User: How can an antibody Fv satisfy a site that mixes greasy side chains, charges and exposed backbone? The target is a toxin from Pseudomonadota.

Target: MPRFEFTAKAVEDLREIGRYTKQAWGIAQARRYREELELALRKLSLSPRVGLERDEIAPEVRSFTVASHIAFYLPRKDGITVLRLLHPNMDVERAFDLRTEKSQERA

Starting Fv: VH: QVQLVQSGAEVKKPGASVKVSCKASGYTFTSYVIHWVRQAPGQGLEWVGWIIPNNGRTFYAQKFRGRVTMTRDTSISTAYMELSRLRSDDTAVYYCARQDIYFPPNALDYWGRGTLVTVSS VL: QAVLTQPPSVSGAPGQRVTISCTGSSSIDLAFVLVHWYQQLPGTAPKLLIYGNDKRPSGVPDRFSGSKSGTSASLAITGLQAEDEADYYCQSLDNVNGVTVFGGGTQLTVL

Folding the sequences together gives this model.
Amino acid sequence: MPRFEFTAKAVEDLREIGRYTKQAWGIAQARRYREELELALRKLSLSPRVGLERDEIAPEVRSFTVASHIAFYLPRKDGITVLRLLHPNMDVERAFDLRTEKSQERA
Amino acid sequence: QVQLVQSGAEVKKPGASVKVSCKASGYTFTSYVIHWVRQAPGQGLEWVGWIIPNNGRTFYAQKFRGRVTMTRDTSISTAYMELSRLRSDDTAVYYCARQDIYFPPNALDYWGRGTLVTVSS
Amino acid sequence: QAVLTQPPSVSGAPGQRVTISCTGSSSIDLAFVLVHWYQQLPGTAPKLLIYGNDKRPSGVPDRFSGSKSGTSASLAITGLQAEDEADYYCQSLDNVNGVTVFGGGTQLTVL
Repeated sequence: MPRFEFTAKAVEDLREIGRYTKQAWGIAQARRYREELELALRKLSLSPRVGLERDEIAPEVRSFTVASHIAFYLPRKDGITVLRLLHPNMDVERAFDLRTEKSQERA
Repeated sequence: QVQLVQSGAEVKKPGASVKVSCKASGYTFTSYVIHWVRQAPGQGLEWVGWIIPNNGRTFYAQKFRGRVTMTRDTSISTAYMELSRLRSDDTAVYYCARQDIYFPPNALDYWGRGTLVTVSS
Repeated sequence: QAVLTQPPSVSGAPGQRVTISCTGSSSIDLAFVLVHWYQQLPGTAPKLLIYGNDKRPSGVPDRFSGSKSGTSASLAITGLQAEDEADYYCQSLDNVNGVTVFGGGTQLTVL
């Protein structure tokens, strides 16, 4: 039974996606998009290592396109943990606060 | 009404550069990504890249990196694509098309009429 | 750059049904992503025909329909009319970078 979990930030991303898609396309289209997104995430949890390695964000983080978003996630033995769901055009450095994380690493 | 009005046809020699414009009207220019897509005579659609007008971020197809530059001027709601070191196989119609900047379905919902660029000696 | 696979051409008689397939590659699994379709009439720009696998924009007749099953997408046109003679393109995103990818296009001829 594949599992996927959302971090607090990923839940916020889902809420934002839901709000915008309702405003742009109405409730029926927004529900259909959420279903497609969840279906793709379930498929991803069955093969969690198909995503691109994103070590520049953090160790073991991967990314993969699901529906029309990029899922950033951690593979788990029984599925995935979704960290963020970002639009392909979004600035990854800004979304993950990479400038702040680099300062904290004291490299 | 949403419109994307492109600049007129261009004839260029090999080695030159061309800059195509795409003026948007009828919507908030900074709320949509502008894609550039080209089509050689008798051929299919080929994606060139995109620009986000709000902040100027770009992403180019690997084939065009080093030869293409996309810019915009938000004060006149206009996007530009410049292609340098032209060769005969760059002869194509160049389209601009828009995509919602934040959320799916990521379709290209409105297209310009295209700009024919002919590269010949 | 990756390309979605479409038949180069299809044909049908007026009133008939035709389908146009769109399939991915090793780098593009359509099971994960949404598929869009464009119609390009001769001498014109492409026009959005189907989005999100199966949705029609306002103004597109209901004889155009889209579907996706597994790793394959399909555009169906029923009640074929002379004005349907055009090129048809599918479009999606690659799985790795979320980059826009088009199919090679299908020329529809109406007999």

Reply: It has to cover the nonpolar surface while finding partners for the polar groups it buries. Every structure and outcome here is computed, so each verdict on binding is a prediction rather than a measurement. Numbering is sequential along each chain; binder residues carry VH or VL, and all others belong to the toxin. Each round is compared with the reference, the best design so far.

User: VH Pro104 rests against Tyr33 and His69. Does VH Pro104Trp improve binding?

Reply: No, predicted binding is neither better nor worse, so the reference stands. Tryptophan keeps Tyr33, loses His69 and makes a backbone hydrogen bond to Ser68, apparently an even trade.

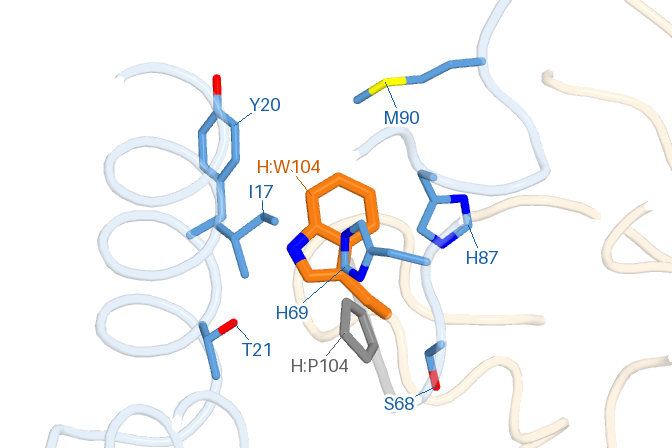
VH Pro104Trp near Tyr20, Ser68 and His69, with the old side chain gray, the new one orange and toxin residues blue. Throughout, dashed lines are the polar contacts of just the one model drawn; some don't hold up in repeat predictions, and the text doesn't count them.

User: The backbone of VL Gly98 hydrogen-bonds to Thr65. Is VL Gly98Ser a help, a hindrance or neither?

Reply: Neither, really, in the predictions. Serine bonds to Thr65 and touches Ile70, while VL Asn95 gains a bond to the Thr65 backbone. The cost of fitting a side chain here may cancel those gains. Glycine stays.

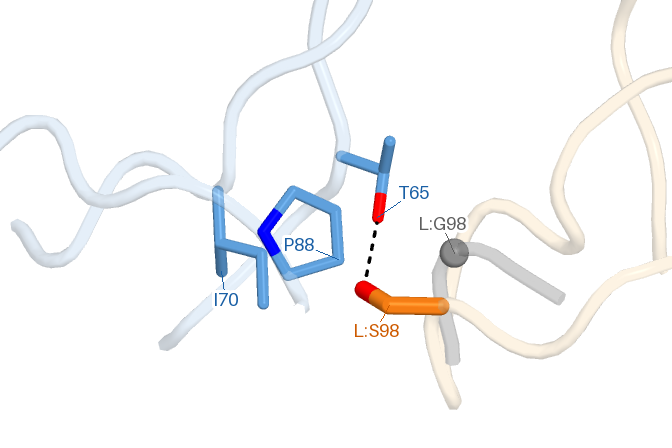
VL Gly98Ser beside Thr65, Ile70 and Pro88.

User: VL Asn95 lies against Phe64 and pairs backbone to backbone with Thr65. Changing it along with the proline on Tyr33 and His69 gives VH Pro104Ser/VL Asn95Val. Will that engage the toxin more strongly?

Reply: No, far less strongly, by prediction. The variant has no reliable placement on the toxin, so its contacts are unknown, and this round cannot separate the two substitutions.

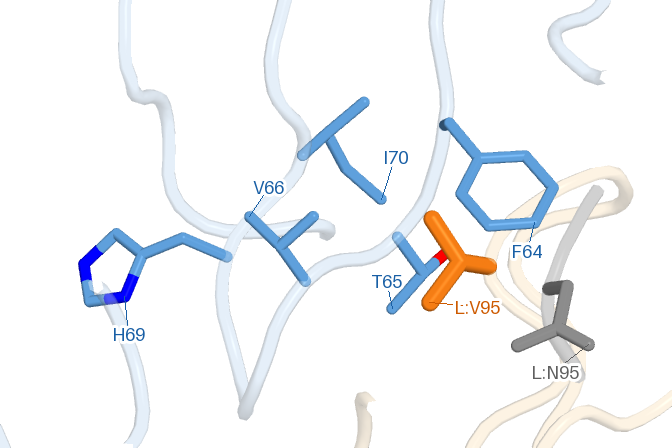
VL Asn95Val laid onto the reference pose near Phe64, Thr65 and Val66.

User: VH Asn106 only grazes Ser68. If the reference acquires VH Asn106Thr, which way does binding move?

Reply: Probably nowhere; the prediction stays flat. Threonine sits against Ser68 and hydrogen-bonds to it, perhaps only repaying the cost of displacing water. The reference is unchanged.

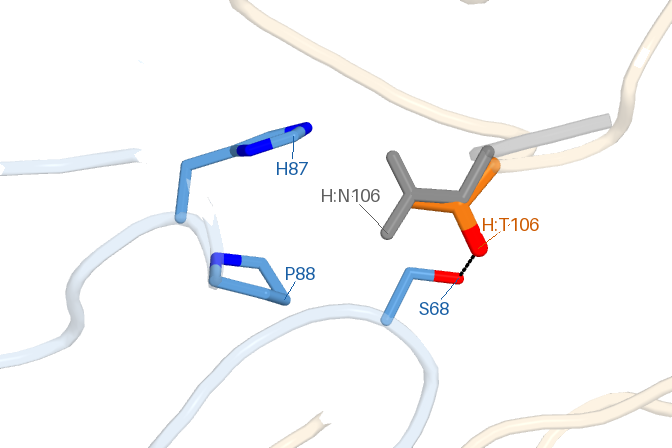
VH Asn106Thr beside Ser68, His87 and Pro88.

User: VH Ile101 bonds through its backbone to His87, and VL Asp54 forms a salt bridge with Arg32. Does VH Ile101Leu/VL Asp54Asn weaken or strengthen the grip?

Reply: Neither; the modelled grip is essentially unchanged, and the pair is not kept. The leucine backbone bonds to His87 and Asn89, and VH Tyr102 now meets Met90, but the new asparagine finds no lasting partner. Gains in VH may offset the lost salt bridge.

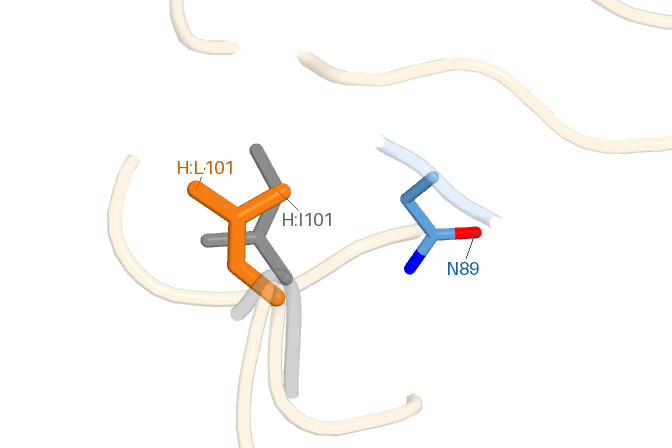
VH Ile101Leu beside Asn89.

User: VL Leu93 covers Thr65 and Ser68. Is VL Leu93Asn an improvement?

Reply: No, a predicted regression. Asparagine holds no steady contact with the toxin. Although both neighbours are polar, leucine seems to supply a close fit that the amide cannot.

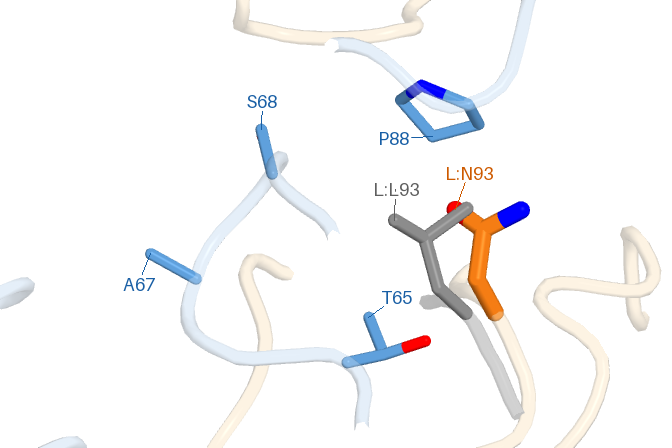
VL Leu93Asn near Thr65, Ala67 and Ser68.

User: VL Phe32 nestles among Lys43, Leu44 and Phe64, its backbone paired with that of Ala67. What is your verdict on VL Phe32Glu?

Reply: A large hindrance, as computed. No dependable binding arrangement emerges, plausibly because a carboxylate is costly to bury where a ring lay against hydrocarbon, even with a lysine nearby.

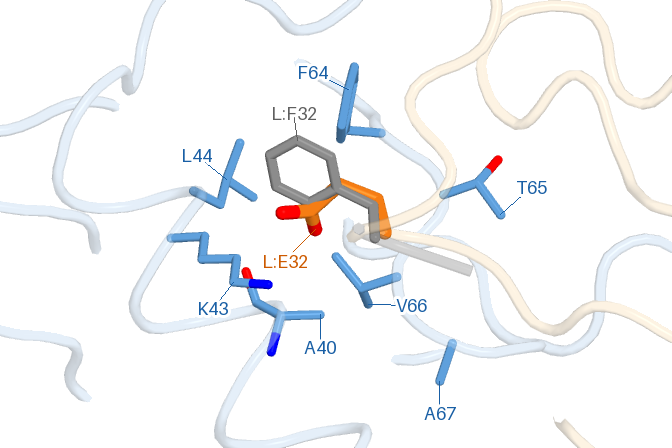
VL Phe32Glu laid onto the reference pose among Lys43, Leu44 and Phe64.

User: VL Asn95Ile replaces just the asparagine that meets Phe64 and Thr65. Will the Fv engage more strongly?

Reply: No, it is predicted to engage far less strongly, and its position on the toxin becomes uncertain. Isoleucine, like valine, branches next to the backbone, which may disturb the pairing with Thr65. That suggests, without proving, that valine could account for the earlier pair's loss.

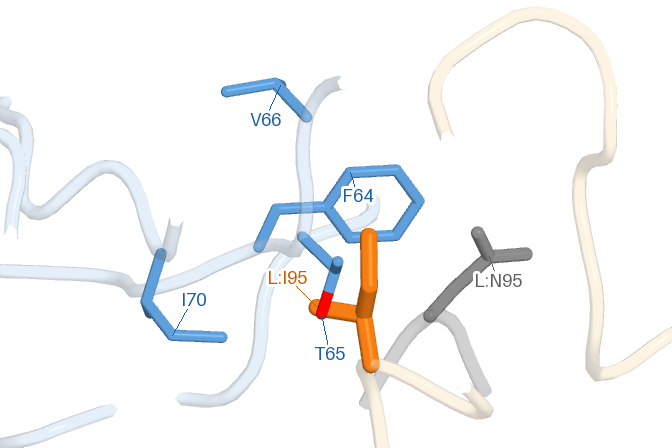
VL Asn95Ile laid onto the reference pose near Phe64, Thr65 and Ile70.

User: Suppose VL Phe32Leu replaces the ring lying against Lys43, Leu44 and Phe64. Where does binding go?

Reply: Downward, most likely, and the predicted fall is large. There is no trustworthy pose to inspect. Being nonpolar appears insufficient here; the ring's size and flatness probably matter.

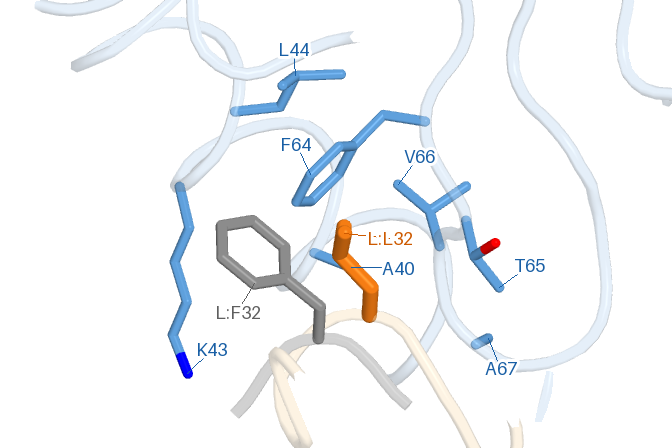
VL Phe32Leu laid onto the reference pose among Ala40, Lys43, Leu44 and Phe64.

User: VL Lys55 lies along Gln29 and Arg32, close to the arginine's charge. Does VL Lys55Gln loosen or tighten the grip?

Reply: It tightens the predicted grip, and this variant becomes the reference. Glutamine hydrogen-bonds to Gln29 and still leans on Arg32, presumably without the repulsion between positive charges. Elsewhere, VH Arg57 loses its bond to the Asn89 backbone.

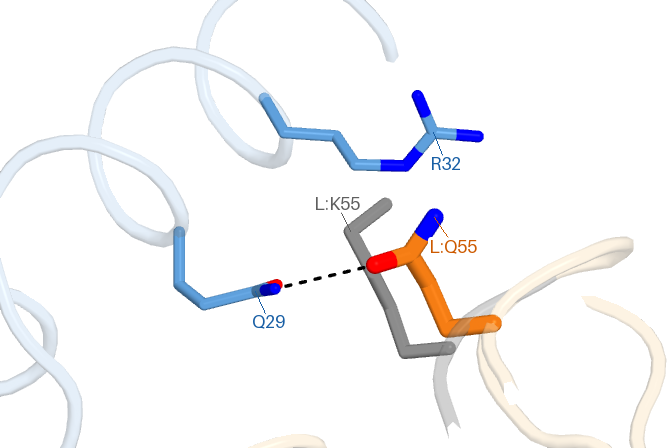
VL Lys55Gln beside Gln29 and Arg32.

User: Does VL Gly98Asn, at the glycine whose backbone bonds to Thr65, improve on this reference?

Reply: No, computed binding regresses. Asparagine bonds to Thr65 and touches Ile70 as serine does, but VL Leu93 loses contact with Ser68. The larger side chain may nudge the loop where serine can still be accommodated.

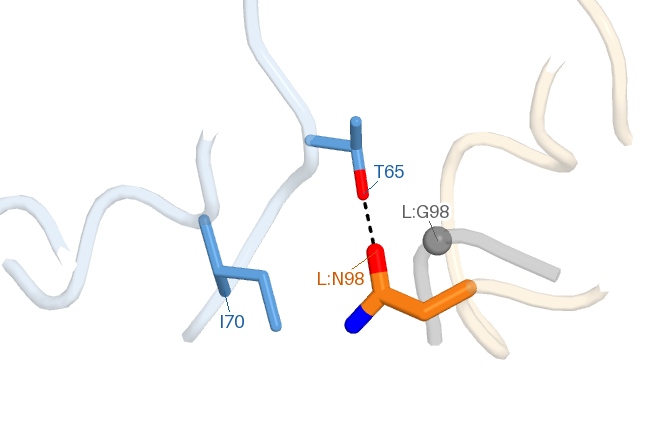
VL Gly98Asn beside Thr65 and Ile70.

User: In this reference VL Phe32 touches Ala40 as well as Lys43, Leu44 and Phe64. Does VL Phe32Ala help, hinder or do neither?

Reply: It hinders predicted binding greatly, leaving no credible pose. A methyl group probably leaves the ring's space empty, consistent with glutamate and leucine also being poor stand-ins.

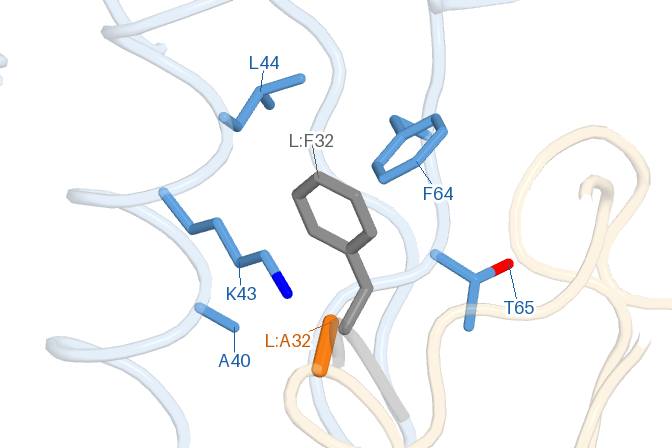
VL Phe32Ala among Ala40, Lys43, Leu44 and Phe64.

User: VH Asn106 still just brushes Ser68, and VL Val96 touches Leu52. Will VH Asn106Leu/VL Val96Ile let the Fv engage more strongly?

Reply: Yes, more strongly in the model, and both substitutions enter the reference. Leucine spans Ser68, His87 and Pro88, while isoleucine stays on Leu52. VH Arg57 regains its bond to the Asn89 backbone and VH Pro104 reaches Tyr20, though VH Phe103 leaves Thr21. Leucine covers more than threonine does at this position, a plausible reason for the gain, but neither substitution is tested alone.

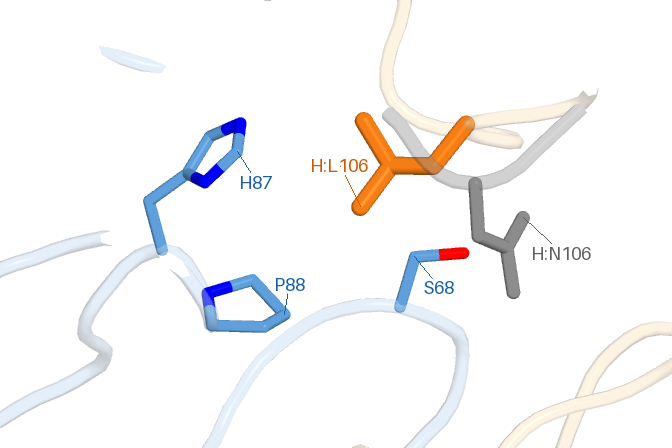
VH Asn106Leu beside Ser68, His87 and Pro88.

User: VH Ile101 meets His87 through a backbone hydrogen bond. With VH Ile101Tyr, which direction does binding take?

Reply: Upward, the prediction says, making this the new reference. Tyrosine keeps the backbone bond and also presses against His87. An aromatic ring probably offers histidine a broader face than isoleucine or leucine can.

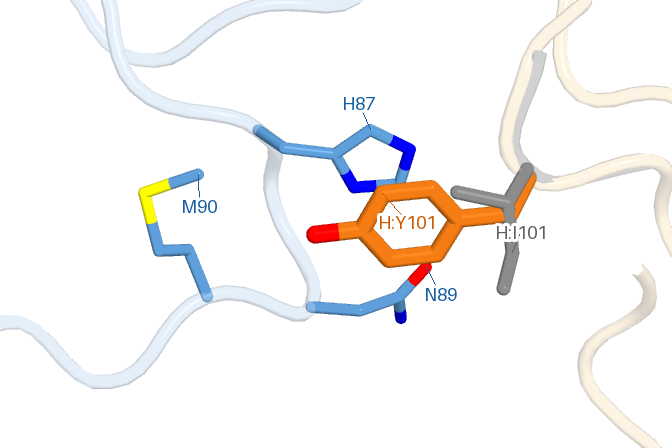
VH Ile101Tyr near His87, Asn89 and Met90.

User: VL Tyr51, in the framework, scarcely reaches Gln29. Does VL Tyr51Phe weaken or strengthen the grip?

Reply: It greatly weakens the modelled grip. Phenylalanine meets Trp25, while VH Asp100 loses its hydrogen bond to that residue. VH Phe103 shifts from Gln29 to Tyr20, VH Pro104 shifts from Tyr20 to His69, and VH Val33 picks up Asn89. The hydroxyl may help position CDR-H3, though these exchanges do not fully explain so large a loss.

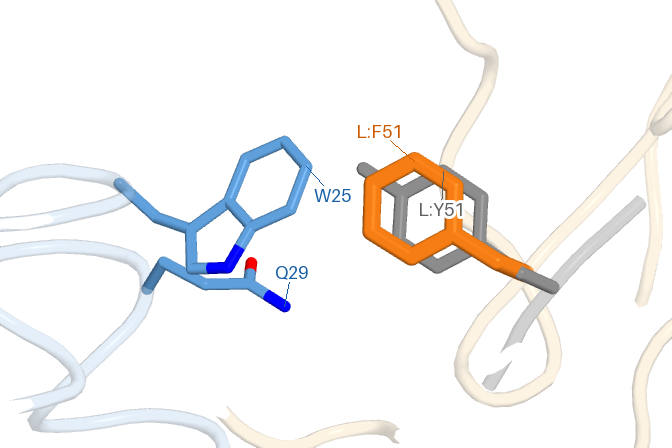
VL Tyr51Phe beside Trp25 and Gln29.

User: Which design ranks best overall?

Reply: The one carrying VH Ile101Tyr/VH Asn106Leu/VL Lys55Gln/VL Val96Ile. It is predicted to bind far better than the start, with a confidently modelled interface.

Final Fv: VH: QVQLVQSGAEVKKPGASVKVSCKASGYTFTSYVIHWVRQAPGQGLEWVGWIIPNNGRTFYAQKFRGRVTMTRDTSISTAYMELSRLRSDDTAVYYCARQDYYFPPLALDYWGRGTLVTVSS VL: QAVLTQPPSVSGAPGQRVTISCTGSSSIDLAFVLVHWYQQLPGTAPKLLIYGNDQRPSGVPDRFSGSKSGTSASLAITGLQAEDEADYYCQSLDNINGVTVFGGGTQLTVL

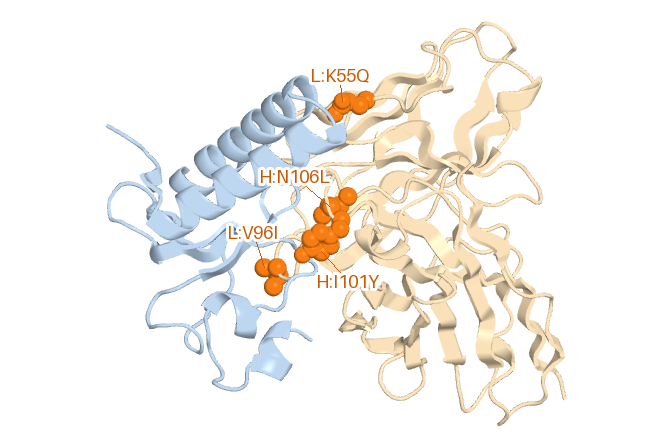
The whole final complex, with the toxin pale blue, the Fv pale orange and side chains that differ from the start as orange spheres.

User: What does this toxin want from a binder?

Reply: In VL, the predictions favor a phenylalanine ring at 32 against Lys43, Leu44 and Phe64, asparagine at 95 with its backbone paired to Thr65, and leucine at 93 over Thr65 and Ser68. They prefer neutral glutamine to lysine at VL 55 beside Arg32, and glycine or serine at VL 98.

In VH, they favor an aromatic side chain at 101 against His87. Leucine at VH 106, covering Ser68, His87 and Pro88, is favored together with isoleucine at VL 96 on Leu52.

They argue against removing the ring at VL 32, branching next to the backbone at VL 95, placing asparagine at VL 93 or 98, and stripping the hydroxyl from VL Tyr51. A new hydrogen bond alone is no assurance of better predicted binding.